# Mutating an antibody Fv against a CarD-like protein

A phenylalanine at the very end of the target chain marks a largely helical site, which it shares with other phenylalanines and with acidic and basic side chains. The target is a CarD-like/TRCF RNAP-interacting domain-containing protein, and the binder is an antibody Fv. All structures and effects on binding described here come from a predictive model, not from laboratory tests.

Target sequence: MNIGDVIIYGRHGICKVTGLQDMSVDETTRPYYVLKPVYNTGATVYVSAVSDSKKTEIRKLLSTDEIFSLVKKMSGKNFIWNKDNRKRKELYSQIIADGNHTELINMIKTLQCHKKELKEVNKNNKLQISDEDFLKGAEKTLCEEFAYVLKINREEVMPFIFEHSF

Starting design: VH: EVKLQQSGAELVMPGASVKMSCKASGYNFEVFYMHWVKQRPGQGLEWIGAIIPYNGDTSYNQKFKGKATLTVDESSSTAYMQLSSLTSEDSAVYYCARGVDLSFYWGQGTTLTVSS VL: DIVMTQSQKFMSTSVGDRVSVTCKASQNVGFFLAWYQQKPGQSPKALIYSIDKRASGVPDRFTGSGSGTDFTLTISNVQSEDLAKYFCQQFSGGSTTFGGGTKLEIK

Numbering is sequential along each chain, and binder residues are labelled heavy or light. Each trial mutates the reference, the best design so far, which is initially the starting design.

## Trial 1: Y to D at heavy position 33

Heavy Y33 lies against target E163 and H164, and its backbone hydrogen bonds to E163. Mutation to D leaves predicted affinity about as it is.

The aspartate touches both residues and hydrogen bonds to target H164, but puts a negative charge beside E163. Heavy H35 gains a hydrogen bond to that glutamate, while heavy V31 trades target F68 and H164 for I152 and F160. These changes may cancel out, and the tyrosine stays.

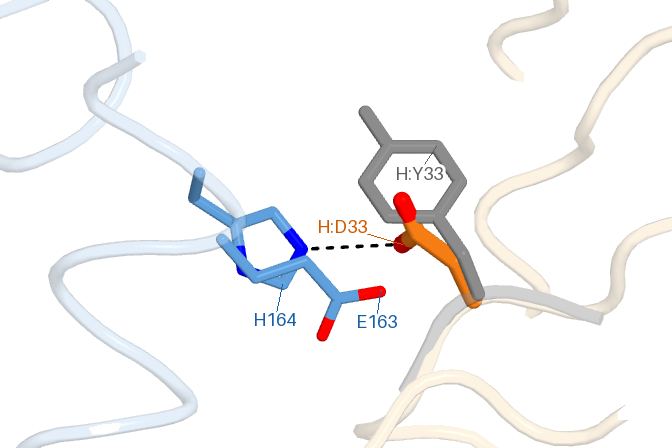
Y to D at heavy position 33, with the old side chain in gray, the new one in orange, and target E163 and H164 in blue. Each close-up shows one of several predicted models, with close polar atoms joined by dashes; the text follows the consensus of the predictions, so the two can differ.

## Trial 2: S to Q at light position 50

Light S50 hydrogen bonds through its backbone to target K116. If we introduce Q, modelled binding holds roughly steady. The glutamine makes the same bond and adds nothing, probably because a main-chain contact depends little on the side chain. The reference is unchanged.

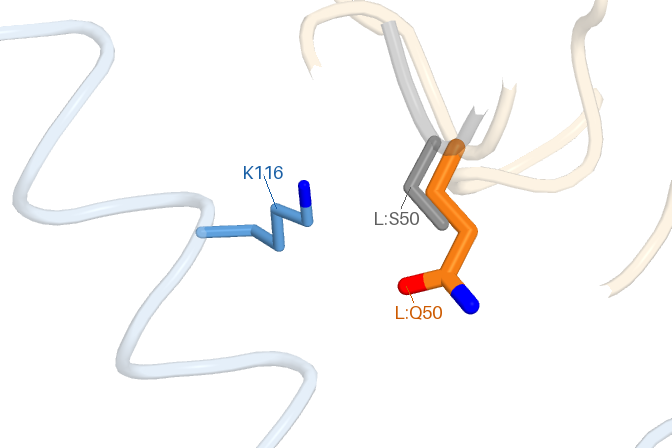
S to Q at light position 50, with target K116.

## Trial 3: I to N at light position 51

Light I51 only grazes target E120. Under mutation to N, predicted binding is essentially preserved. The asparagine has no consistent partner, and light F31 picks up contact with target E120. The position appears peripheral, and the mutation is not kept.

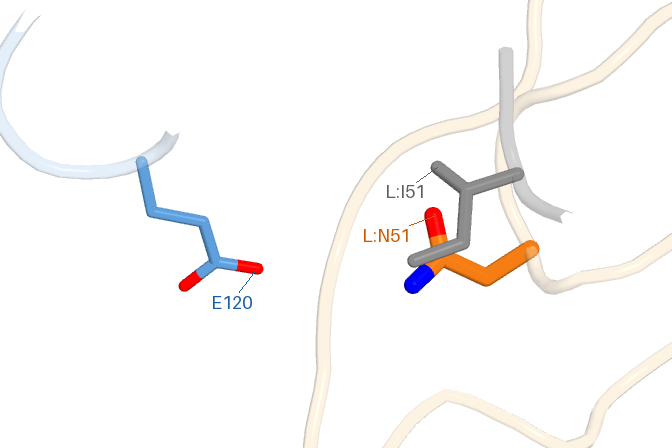
I to N at light position 51, with target E120.

## Trial 4: F to N at heavy position 32

Heavy F32 rests against target I152, E156 and F160. With N in its place, computed affinity is far lower than that of the reference. The variant cannot be placed reliably on the target, so no contacts explain the result, although losing a large nonpolar surface is a plausible cause. The phenylalanine stays.

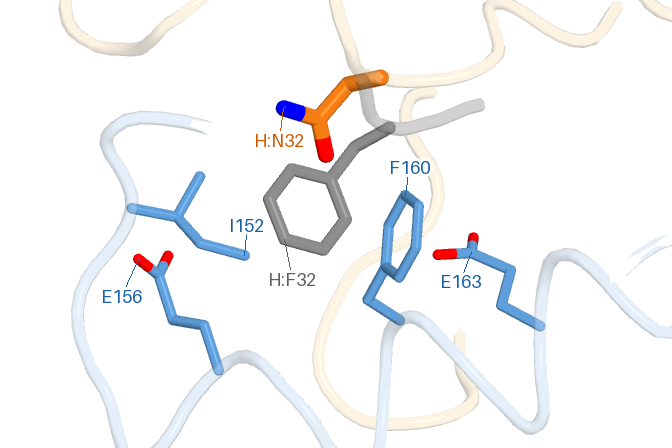
F to N at heavy position 32, with target I152, E156, F160 and E163.

## Trial 5: F to K at heavy position 32

Lysine replaces the same ring beside target I152, E156 and F160. Against the target, this form is predicted to perform far worse than the reference and is discarded.

The lysine forms a salt bridge with target E163 instead. Heavy D57 pairs with target K72 and light F91 meets target F166, but heavy R98 loses its salt bridge to target E156. The new charge pairs apparently cannot make up for the vacated hydrophobic patch.

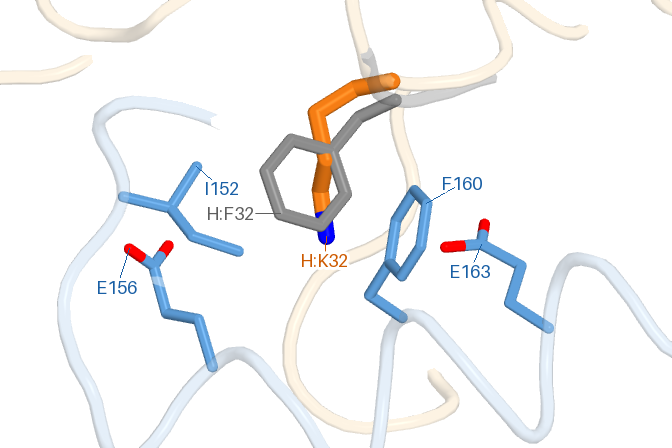
F to K at heavy position 32, with target I152, E156, F160 and E163.

## Trial 6: K to D at light position 53

Light K53 sits close to another positive charge, target K116. The effect of mutation to D on predicted binding is favorable, and the variant becomes the reference.

The aspartate forms a salt bridge with target K116, alongside the one from light D52. The likely benefit is twofold, since a single charge reversal both removes a repulsion and adds an attraction.

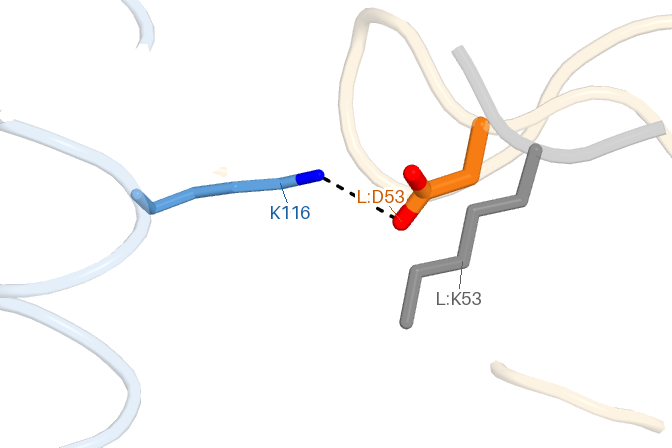
K to D at light position 53, with target K116.

## Trial 7: F to V at heavy position 32

Valine takes the place of heavy F32, which contacts target I152, E156 and F160. The mutation greatly weakens predicted affinity and is dropped.

The valine only brushes target E163 and H164, and the salt bridge from heavy R98 to target E156 disappears. Being nonpolar seems insufficient, as a short, branched side chain probably cannot span the patch.

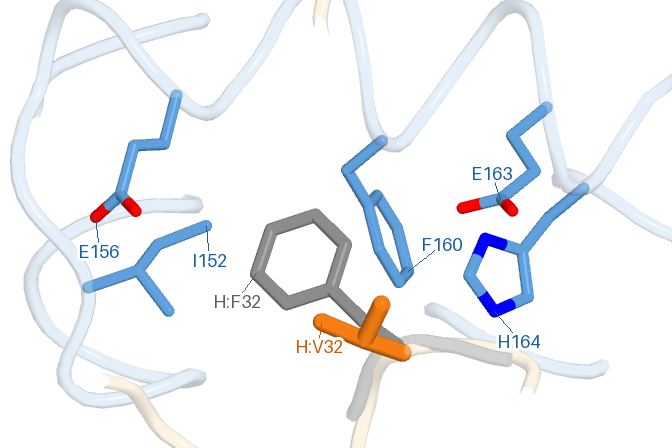
F to V at heavy position 32, with target I152, E156, F160, E163 and H164.

## Trial 8: F to H at heavy position 32

The phenyl ring of heavy F32 covers target I152, E156 and F160. If we introduce H, we see looser binding in the model, so the reference stands.

The histidine makes only glancing contact with target I152, E156, E163 and H164. Elsewhere, light F31 reaches target Q112, and the backbone of light G66 hydrogen bonds to target E120. A smaller, more polar ring is presumably a poorer match for this hydrophobic surface.

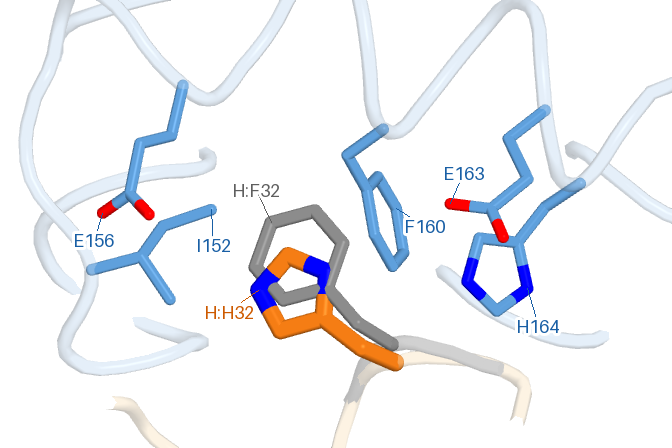
F to H at heavy position 32, with target I152, E156, F160, E163 and H164.

## Trial 9: F to L at light position 91

Light F91 has no consistent contact with the target in this reference. Under mutation to L, computed binding is largely preserved.

The leucine skims target F166. Heavy H35 gains a hydrogen bond to target E163 and light D52 a salt bridge to target K119, while heavy Y54 loses its packing against target D65. These scattered shifts seem to yield no net benefit, and the phenylalanine stays.

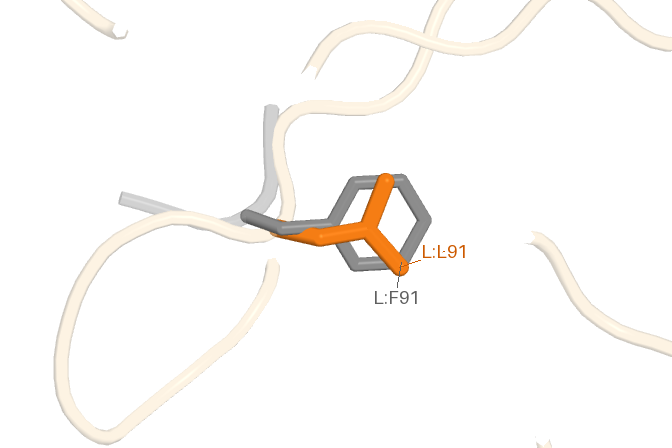
F to L at light position 91, with no target residue near enough to be drawn.

## Trial 10: Y to S at heavy position 33

Heavy Y33 leans on target E163 and H164. The S variant's predicted affinity is about the same as that of the reference, which is retained.

The serine hydrogen bonds to target H164, and heavy N28 to the backbone of target K151. Heavy V31 moves from target F68 to I152 and F160, and heavy R98 loses its salt bridge to target E156. As with aspartate, a small polar residue and local rearrangement appear to compensate for the ring.

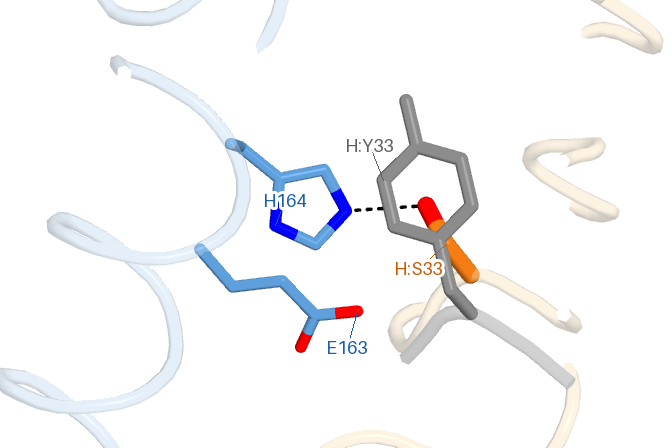
Y to S at heavy position 33, with target E163 and H164.

## Trial 11: G to I at heavy position 99

Heavy G99, in CDR-H3, makes only marginal contact with target E163. The I form is predicted to perform better than the reference and is carried forward, together with light D53.

The isoleucine settles against target E163. Glutamate has a nonpolar stem beneath its charged tip, and the added side chain may fill space beside it. Replacing glycine could also stiffen the loop.

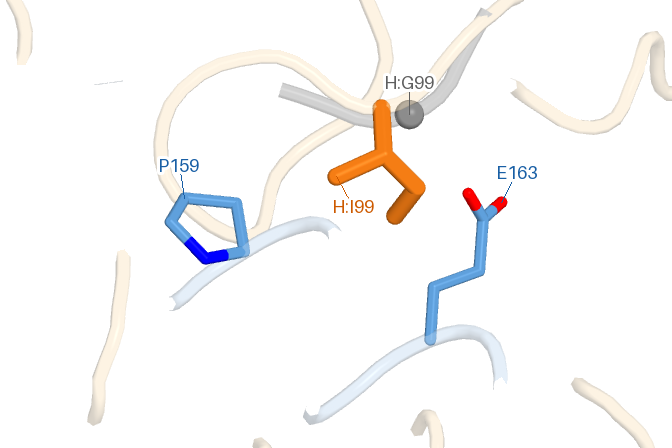
G to I at heavy position 99, with target P159 and E163.

## Trial 12: F to H at heavy position 32, with heavy I99

In the new reference, heavy F32 still contacts target I152, E156 and F160. The effect of H on modelled binding is strongly detrimental, and the mutation is rejected.

The histidine hydrogen bonds to target E163 and keeps none of the original packing. One polar bond seems a poor exchange for hydrophobic contact, even with heavy I99 present.

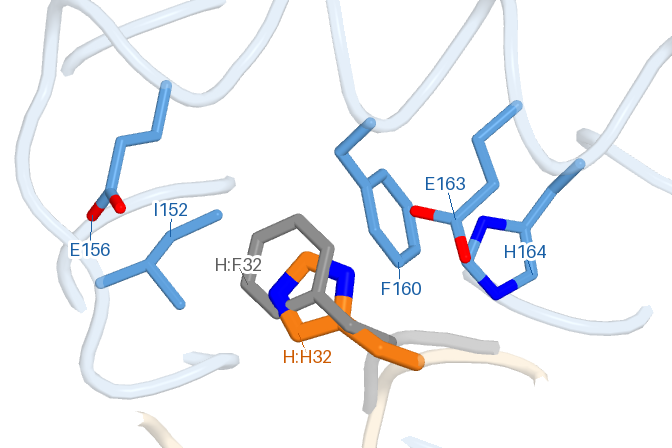
F to H at heavy position 32, with target I152, E156, F160, E163 and H164.

## Trial 13: D to K at light position 53

Light D53 forms a salt bridge with target K116. Returning it to K weakens predicted affinity. The lysine finds no lasting partner on the target, which suggests that the charge pair still contributes after the change at heavy position 99. The aspartate stays.

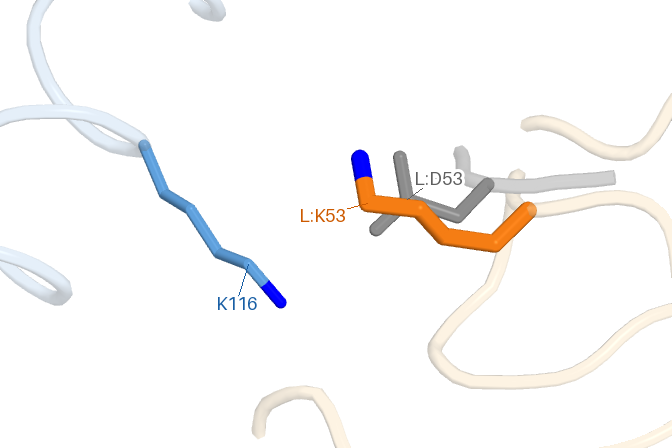
D to K at light position 53, with target K116.

## Trial 14: Y to M at heavy position 54

Heavy Y54 lies across target T64, D65 and F68 and hydrogen bonds to D65. If we introduce M, the expected result is looser binding.

Methionine keeps contact with target T64 and F68 but loses D65. The tyrosine, which is retained, probably suits this mixed surface because it combines a ring with a hydroxyl group.

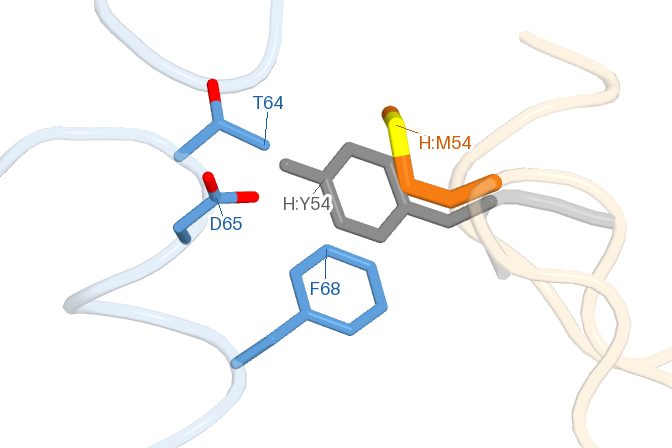
Y to M at heavy position 54, with target T64, D65 and F68.

## Trial 15: S to W at light position 50

Light S50 engages target K116 through a backbone hydrogen bond. Under mutation to W, predicted binding is about the same, and the serine stays.

Tryptophan keeps the bond and spreads over target Q112, K116 and F162, while heavy Y54 gains a hydrogen bond to the backbone of target D65. The contacts do not explain why these additions bring no gain.

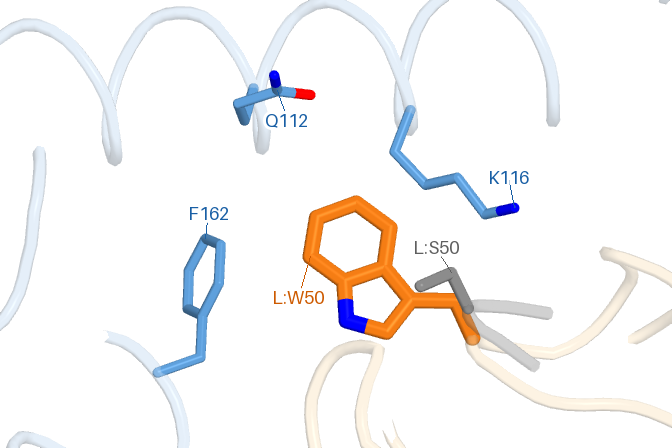
S to W at light position 50, with target Q112, K116 and F162.

## Trial 16: F to Y at heavy position 32

This mutation adds a hydroxyl to the ring that meets target I152, E156 and F160. The variant's computed affinity is far lower than that of the reference, and it is set aside.

Of those partners, tyrosine retains only target F160. The hydroxyl may be too bulky or too costly to bury, displacing the ring from the rest of the patch.

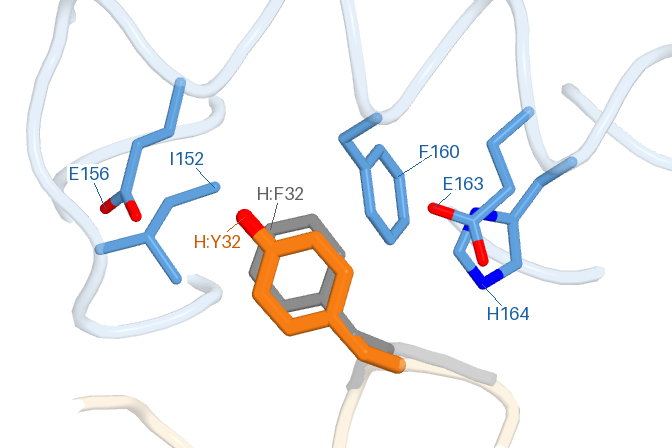
F to Y at heavy position 32, with target I152, E156, F160, E163 and H164.

## Trial 17: F to L at light position 31

Light F31 sits among target Q112, C113, K116 and F162. The L form is predicted to perform worse than the reference and is not kept.

Leucine holds target C113 and K116 but loses Q112 and F162. The broader aromatic ring probably bridges these two helical stretches of the target more effectively.

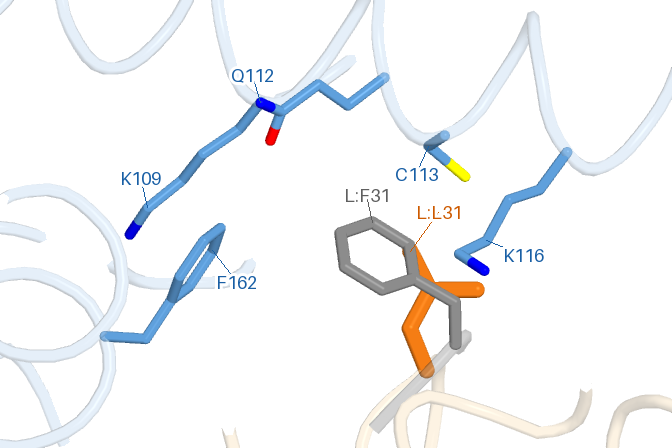
F to L at light position 31, with target K109, Q112, C113, K116 and F162.

## The final design

The best design carries K to D at light position 53 and G to I at heavy position 99. It is predicted to bind far better than the starting design, and its interface is modelled with confidence.

Final design: VH: EVKLQQSGAELVMPGASVKMSCKASGYNFEVFYMHWVKQRPGQGLEWIGAIIPYNGDTSYNQKFKGKATLTVDESSSTAYMQLSSLTSEDSAVYYCARIVDLSFYWGQGTTLTVSS VL: DIVMTQSQKFMSTSVGDRVSVTCKASQNVGFFLAWYQQKPGQSPKALIYSIDDRASGVPDRFTGSGSGTDFTLTISNVQSEDLAKYFCQQFSGGSTTFGGGTKLEIK

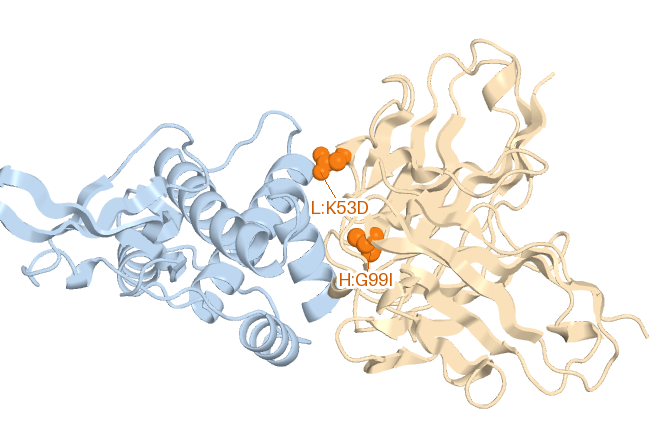
The whole final complex, with the target in pale blue, the binder in pale orange, and side chains that differ from the start as orange spheres.

## What the target wants from a binder

Above all, the predictions favor phenylalanine at heavy position 32, against target I152, E156 and F160. N, K, V, H and Y all fare worse, mostly by a wide margin, so both shape and nonpolar character appear to matter. They also favor phenylalanine over leucine at light position 31, reaching target F162, and tyrosine over methionine at heavy position 54, bonding to target D65.

The predicted gains come from an acidic residue at light position 53, facing target K116, and a branched nonpolar one at heavy position 99, beside target E163. Heavy position 33 and light positions 50, 51 and 91 tolerate the mutations tried without benefiting from them.

The predictions argue against placing a positive charge near target K116, trading hydrophobic contact at heavy position 32 for a polar bond to target E163, or assuming that extra contacts alone improve a design.